The target was dihydroneopterin aldolase from Halobacteria.

Target sequence: MRFWTGTYVGVTPRPDEVERRSATAFHPAREPVTMSESDDESEPADSETAAASTAPTAPTAPTTAETACFEAGIKFGTLYHQFAGTPVAPESAPSLARAMEASIENQPHCVDVTVDVRTDELESELAGSAADYTELTGRFLEVEIVIEYEGREVVTQMAMEDGYPMMKVVSVSGRDAGD

Starting minibinder sequence: GESERDFSSFSDFVRALPASGPKNPEDLKKAVAKYPGLSSNPEFRAAIIEIAGSMNPDYRDLVEEYFEQ

A model of the two together, with the target as the first chain:
């Protein structure tokens, strides 16, 4: 738990209370049960097991895209946790960006990572200050991480959007079937 | 590796370094000993040297000399 000036990655310190951002527009998908699916189950030989849930009767493995997105999220969280709050100045920003890239570039499934510690934003911040350095927050950071998992490629990015450092899955592409 | 027992993040390590400069070389040794992740990434050392210089020029020299051994 830390105290930071630049809000970041999931820790808006609302420990016990989660802000429901979509509780209203979102909740519909609770039980997929609308499934009349099924009746023509001549018997799910390959689907494996029949249980009650209409859909697959056994738990299904996550999709490769879901796994790739999860991996990308973990890498972003690790990267931010490692480096957020680090003192940084325009002169140290390139070296810090390299250290950030090095911290995750060799992890499994990481195809590419690019970190830009934005010196233009650092200079703007310091121009109104007597200090020669500030703390790294999402405000000064742009990150792209590309994950490949079992033929799927996921591109993720973090950048400021509407005053908030937003992490997003930008695209998911596939390479099924031995293309 | 399970080496993050004391400092498990780069930022916590750097923030533990006094901005006013070291009181003595032992403070730097203690901090480095608590950060096993430092030895696995040469880019971390380069970044620490540059950050230290931006915080306090005297600190840069101490850190740089320590890493050069």
């Amino acid at each position: 738990m830390r105290f930071w000036t630049g809000t970041y990655v999931g820790v808006t310190p609302r420990p016990d209370e989660v802000e429901r951002r979509s509780a209203t527009a979102f909740h519909p998908a609770r039980e997929p049960v609308t499934m009349s699916e099924s009746d023509d189950e001549s018997e799910p030989a390959d689907s494996e097991t029949a249980a009650a849930s209409t859909a697959p009767t056994a738990p299904t493995a996550p999709t490769t895209a879901e796994t790739a997105c999860f991996e990308a999220g973990i890498k972003f969280g690790t990267l931010y946790h490692q480096f957020a709050g680090t003192p940084v100045a325009p002169e140290s920003a390139p070296s810090l960006a390299r250290a950030m890239e090095a911290s995750i570039e060799n992890q499994p499934h990481c195809v590419d990572v690019t970190v830009d510690v934005r010196t233009d934003e650092l200079e703007s911040e310091l121009a109104g200050s007597a200090a020669d350095y500030t703390e790294l927050t999402g405000r000064f950071l742009e990150v792209e991480i590309v994950i490949e998992y079992e033929g799927r490629e996921v591109v993720t990015q973090m950048a400021m959007e509407d005053g908030y450092p937003m992490m997003k899955v930008v695209s998911v592409s596939g390479r099924d079937a031995g293309d | 590796g399970e080496s993050e027992r004391d400092f498990s993040s780069f930022s916590d390590f750097v923030r533990a370094l006094p901005a006013s400069g070291p009181k003595n070389p032992e403070d730097l040794k203690k901090a480095v000993a608590k950060y096993p992740g430092l030895s696995s990434n040469p880019e971390f050392r380069a970044a620490i040297i540059e950050i230290a210089g931006s915080m306090n020029p005297d600190y840069r020299d101490l850190v740089e000399e320590y890493f050069e051994q």

All structures and binding changes described here were computed predictions, not measurements.

## Trial 1: F10Y+R15Y+A46H+S54L

In the starting binder, the first template, F10 lay against target F83, T86 and L96 and hydrogen-bonded to Q82 through its backbone. Binder R15, A46 and S54 only grazed the target. The variant ranked far lower and was dropped. It could not be placed reliably on the target, so contacts could not explain the loss.

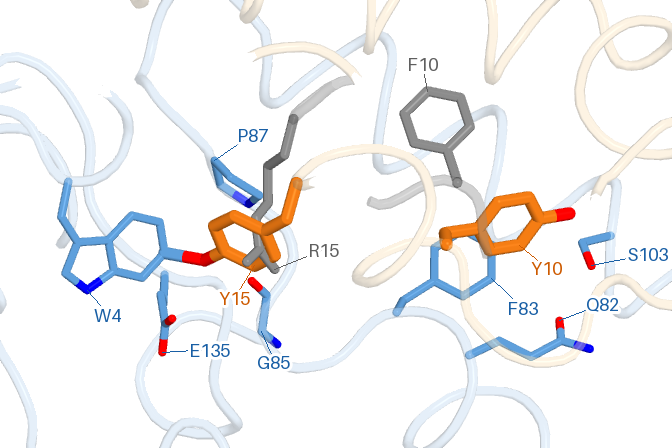
F10Y+R15Y, with old side chains in gray, new ones in orange, and target residues including Q82, F83 and P87 in blue. Only one of the repeated predictions is pictured each time, with dashes for its possible hydrogen bonds; the text follows the consensus of the predictions, so the two can differ.

## Trial 2: S9A+F10L+R15Q+Y35R

Along with F10, this trial changed binder S9, which rested on target Q82, and the peripheral R15 and Y35. Predicted binding was much weaker, and the template stayed. Again no dependable pose emerged; changes at positions 10 and 15, common to both trials, were possible causes.

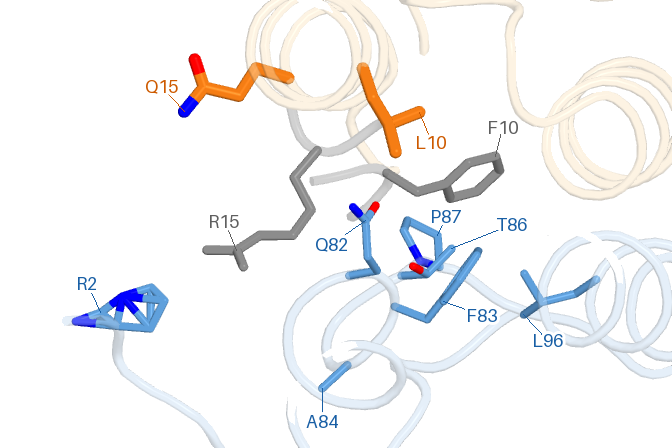
F10L+R15Q laid onto the template's pose, with target Q82, F83, T86 and L96.

## Trial 3: S54V

Binder S54, in helix 4, brushed target A89, S92, D132 and Y133. Valine was predicted to stabilize the complex and entered the template. It packed against target A89, E91 and Y133, suggesting that a branched nonpolar side chain filled this spot better than a small hydroxyl.

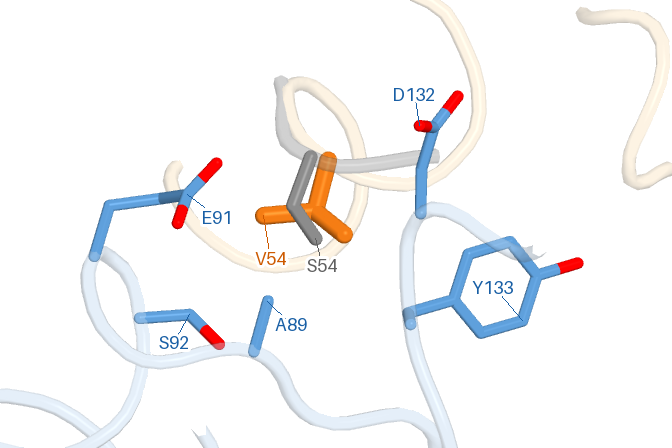
S54V with target A89, E91, S92, D132 and Y133.

## Trial 4: F10Y+D12N+Y35W+N41Q

Binder F10 still sat on target F83, T86 and L96, while binder D12, Y35 and N41 made little or no contact. The set was predicted to be severely damaging and was discarded. In a shifted pose, Y10 kept target T86 and L96 but lost F83, and the backbone bonds from binder positions 10 and 11 to target Q82 broke. The added hydroxyl may have suited this nonpolar patch poorly, though its effect was not isolated.

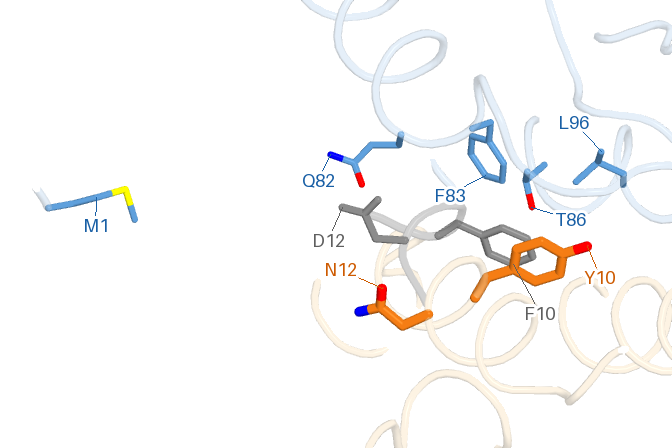
F10Y+D12N with target Q82, F83, T86 and L96.

## Trial 5: F7A+E50D

Binder F7, in helix 1, had no lasting contact, and E50, in helix 4, leaned on target S92. The pair ranked lower and was not kept. D50 retained that contact and hydrogen-bonded to target S95, but the binder shifted and its S9 and F10 lost their hold on target Q82. Those losses probably outweighed the new bond.

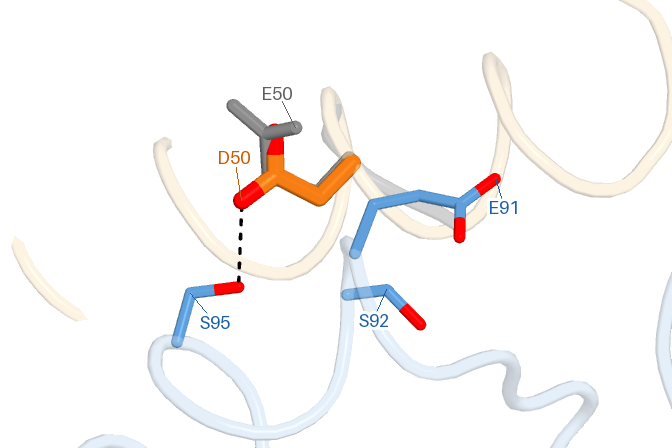
E50D with target E91, S92 and S95.

## Trial 6: F7A+A19R+E50D+M55F

The previous pair returned with mutations at binder A19, a loop residue without a steady partner, and M55, which lay on target P87 and Y133. Predicted binding was stronger, and all four were carried forward.

The pose shifted, giving up contacts from binder S8, S9 and F10 to target Q82. A7 now met target S103 and N106, F10 reached target A99, and D50 again bonded to target S95. The R19 backbone hydrogen-bonded to target Y133, while F55 packed on target P87 and Y133, plausibly a good match of ring against ring. Since F7A+E50D alone had ranked lower, the gain apparently required A19R, M55F or both.

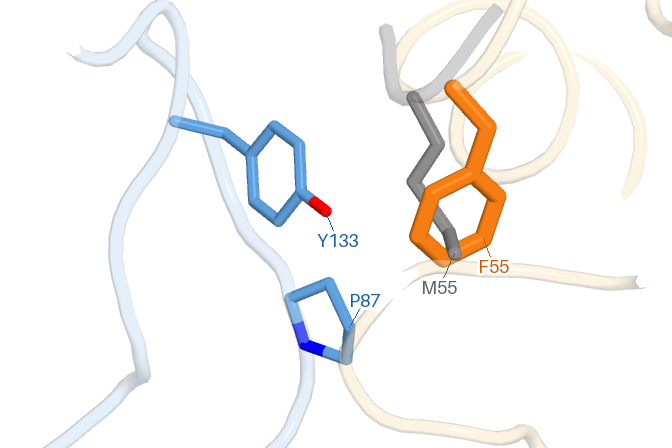
M55F with target P87 and Y133.

## Trial 7: E4R+F10I

Binder E4 skimmed target N106, and F10 sat against target F83 and A99. These mutations were predicted to destabilize the complex, leaving the template unchanged. R4 found no steady partner, and I10 kept target F83 but not A99. Isoleucine may have been too short to span both.

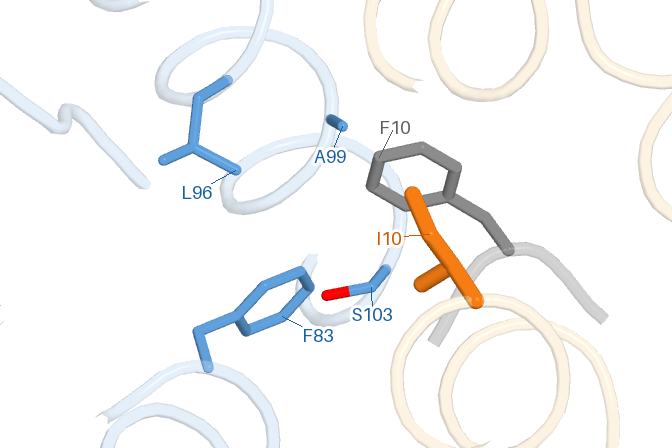
F10I with target F83, L96, A99 and S103.

## Trial 8: R15K

Binder R15, in helix 1, hydrogen-bonded to target H81 and rested on Q82. Lysine was predicted to be tolerated, ranking about level, and the template kept arginine. K15 bonded to the backbone of target H81 and still lay along Q82, so either long, positively charged donor seemed adequate.

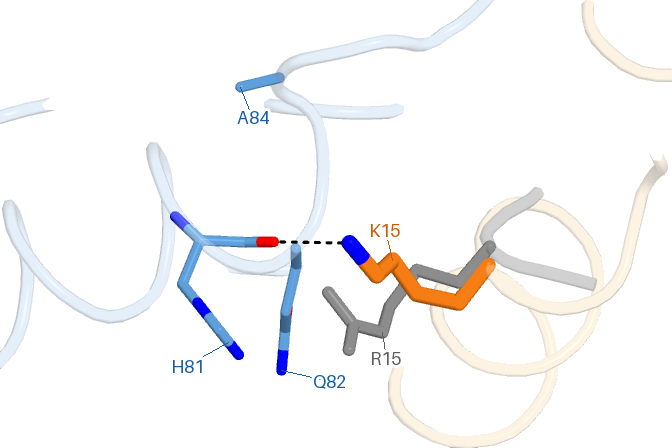
R15K with target H81, Q82 and A84.

## Trial 9: F44Y+A46E

In binder helix 4, F44 covered target A99, A102 and S103, while A46 lightly touched target S95. The pair was predicted to be advantageous, and the variant became the template. Y44 preserved the ring's packing and added a hydrogen bond to the backbone of target S103, although binder S11 lost target F83. E46 remained marginal, making the new hydroxyl the likelier contributor, but neither mutation was tested alone.

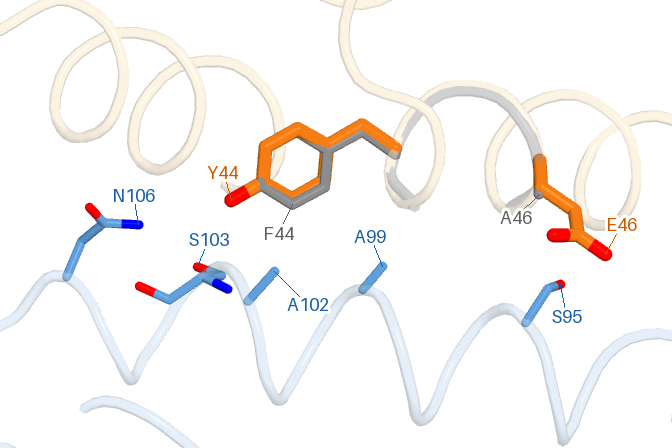
F44Y+A46E with target S95, A99, A102 and S103.

## Trial 10: F10L+E43L

Binder F10 bridged target F83 and A99, and E43 lay against target R98 and A102. The variant ranked far below the template and was set aside. L10 reached only target F83, L43 made just glancing contacts, and binder Y44 lost its bond to target S103. A smaller side chain at 10 and the loss of negative charge beside target R98 could both have contributed.

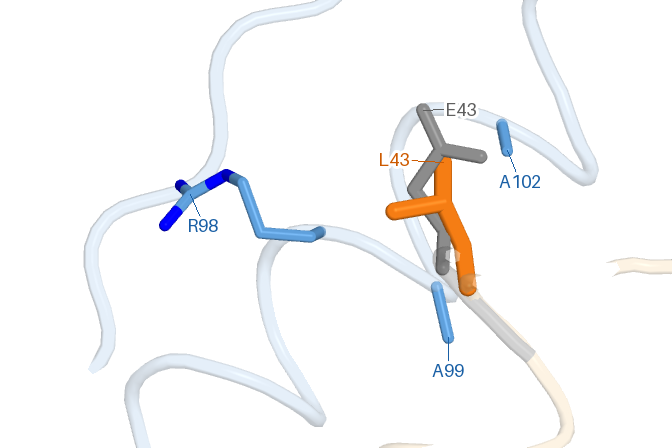
E43L with target R98, A99 and A102.

## Trial 11: S3V+A7K+E46D+F55K

Binder A7 rested on target S103 and F55 on target P87 and Y133; binder S3 and E46 were peripheral. Predicted binding was far weaker, so none was retained. The pose moved, none of the new residues packed closely, and binder R19 lost its bonds to target G85 and Y133. Charged, flexible lysines were probably poor substitutes for a compact methyl group and a flat ring.

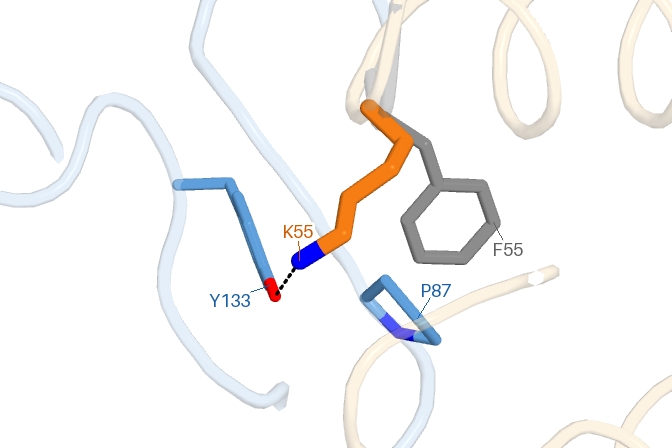
F55K with target P87 and Y133.

## Trial 12: S3D+R15A+P18R+R19Q

Binder R15 bonded to target H81, while R19 bonded to target G85 and Y133 and formed a salt bridge with E135. Binder S3 and P18 hardly made contact. The combination was predicted to destabilize the complex greatly and was dropped. A15 and Q19 disengaged in a shifted pose, although R18 took over the links to target G85 and E135. One relocated arginine apparently could not replace the two removed.

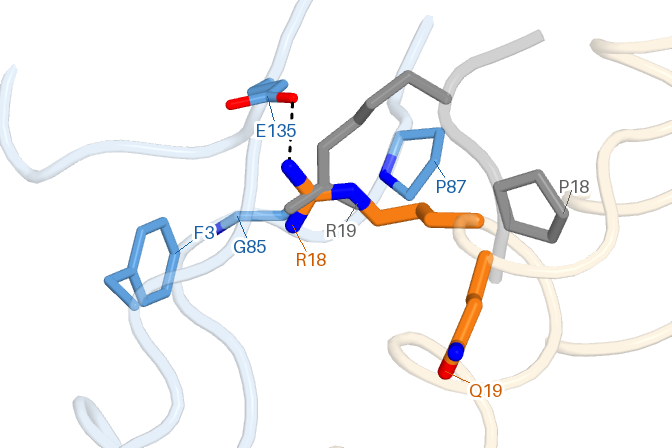
P18R+R19Q with target G85, P87 and E135, the old binder laid onto the new pose.

## Trial 13: F10L+R15I+R19I+F55Q

This set replaced both of those binder arginines, plus F10 on target F83 and A99 and F55 on target P87 and Y133. It ranked much lower, and the template stood. The binder shifted, neither isoleucine held a contact, L10 lost target A99, and Q55 lost target Y133. Removing hydrogen bonds and aromatic packing together likely explained the drop.

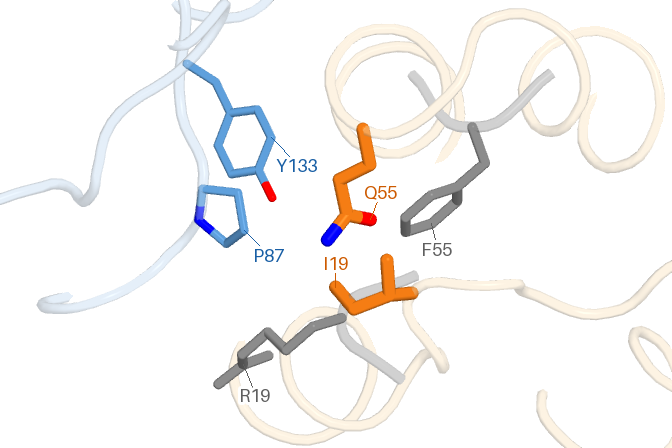
R19I+F55Q with target P87 and Y133, the old binder superposed on the new pose.

## Trial 14: A7V+F10E+R15S+I51F

Binder A7, F10 and R15 tied helix 1 to target residues including S103, F83 and H81, whereas binder I51 only skirted target T86, S92 and L96. The mutations were predicted to be highly damaging and were not adopted. In a different pose, F51 contacted target P87, V88, A89 and Y133, but binder V7, E10 and S15 held nothing. A carboxylate facing the nonpolar patch may have helped displace helix 1.

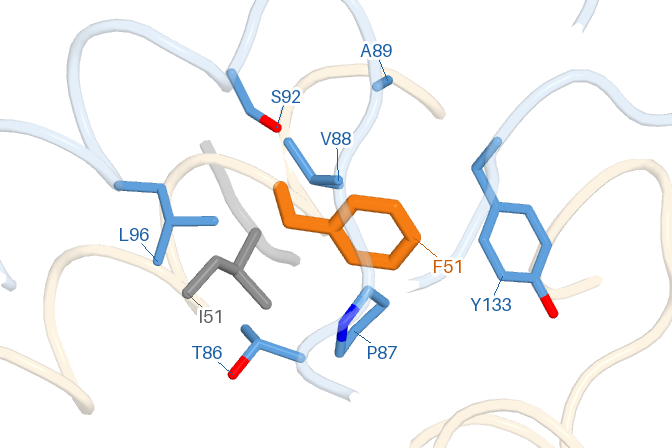
I51F with target P87, V88, A89 and Y133.

## Trial 15: S11T+P22V+E43A+I51A

Binder S11 touched target Q82, and E43 touched target R98 and A102; binder I51 made little contact and P22 none that lasted. Weaker predicted binding left the template in place. T11 bonded to target Q82 and reached F83, but both alanines sat loosely, and in the shifted pose binder R19 lost its bond to target G85. Trimming helix 4 may have cost more than threonine added.

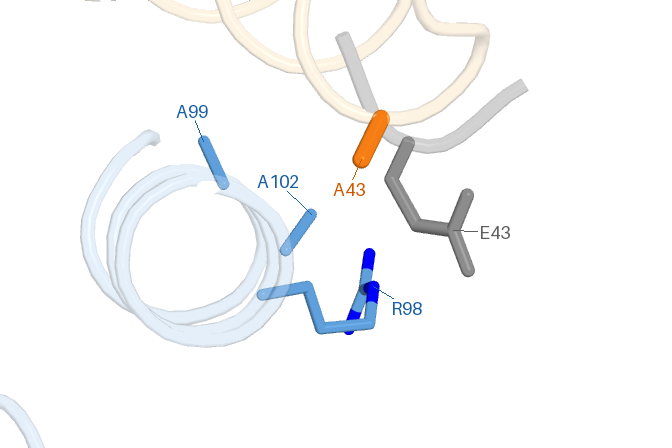
E43A with target R98, A99 and A102.

## Trial 16: S11T

Binder S11, resting on target Q82, was now mutated alone. Predicted binding was essentially unchanged, and serine stayed. T11 added packing on target F83 and binder S3 bonded to target N106, while binder R19 let go of target G85, perhaps an even trade. This implicated the other mutations in the previous trial's loss.

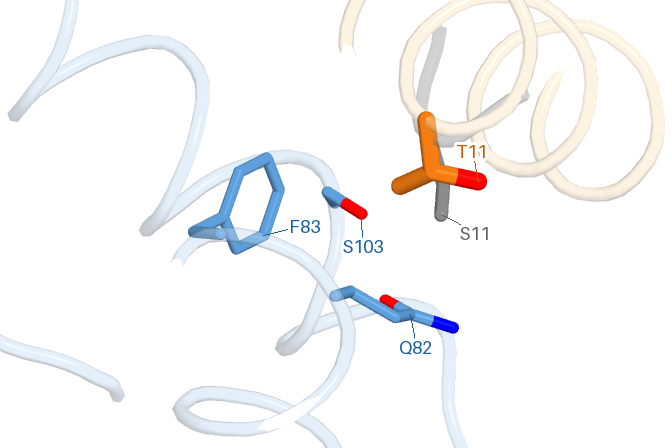
S11T with target Q82, F83 and S103.

## Trial 17: S11G+A47L

Binder S11 lay on target Q82, and A47, in helix 4, on target S95. This variant ranked lower and was discarded. L47 reached target S95, L96 and A99, but G11 scarcely met target Q82, and a shift cost binder A7, F10 and R15 some packing. Leucine may have crowded the interface, or glycine may have loosened helix 1.

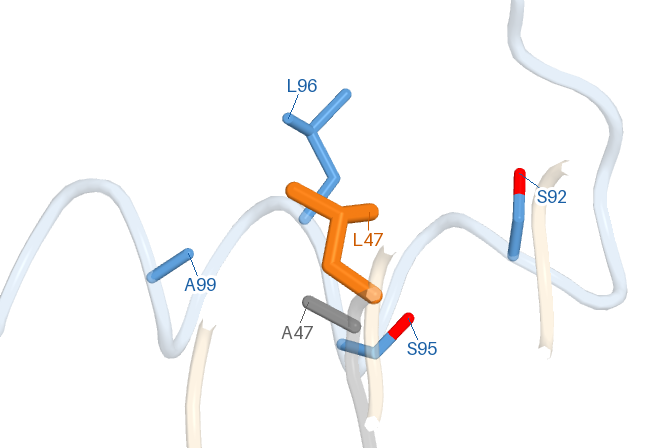
A47L with target S92, S95, L96 and A99.

## Trial 18: F10Q+E43D

Binder F10 spanned target F83 and A99, and E43 spanned target R98 and A102. A large destabilization was predicted, and the template was retained. Q10 had no steady contact, D43 kept only target R98, and binder A7 lost target S103. A polar amide probably suited the nonpolar patch badly, though the shorter acid may also have mattered.

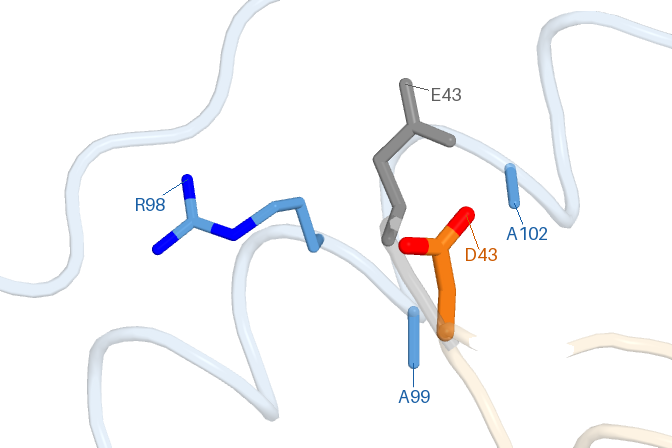
E43D with target R98, A99 and A102.

## The best design

The trial 9 design, carrying F7A+A19R+F44Y+A46E+E50D+S54V+M55F, was best overall. It ranked far higher than the start, with a confidently predicted interface.

Final sequence: GESERDASSFSDFVRALPRSGPKNPEDLKKAVAKYPGLSSNPEYREAIIDIAGVFNPDYRDLVEEYFEQ

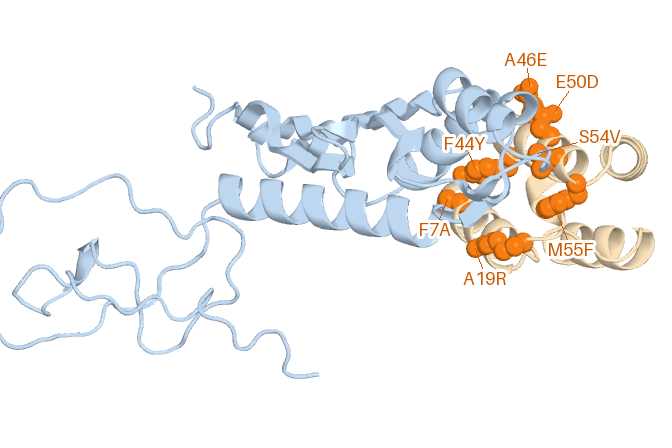
The final complex, with the target pale blue, the binder pale orange, and side chains that differ from the start as orange spheres.

## What this target wants

In binder helix 1, the predictions favored phenylalanine at 10, against target F83 and A99. Every variant replacing it ranked lower, although each carried other mutations. Serine or threonine served at 11 beside target Q82, and arginine or lysine at 15 beside target H81. The best design also placed a small A7 on target S103 and loop R19 against target G85, Y133 and E135.

In helix 4, they favored glutamate at 43 beside target R98, tyrosine at 44 bonding to target S103, and valine at 54 and phenylalanine at 55 around target Y133. Short A47 and D50 sat by target S95. Only S54V was shown to be a predicted gain by itself.

The predictions argued against combinations that removed the rings at 10 or 55, stripped the positive charges from 15 and 19, or added bulk at 47 or 51. New local contacts often accompanied a lower rank when the binder shifted and lost established ones.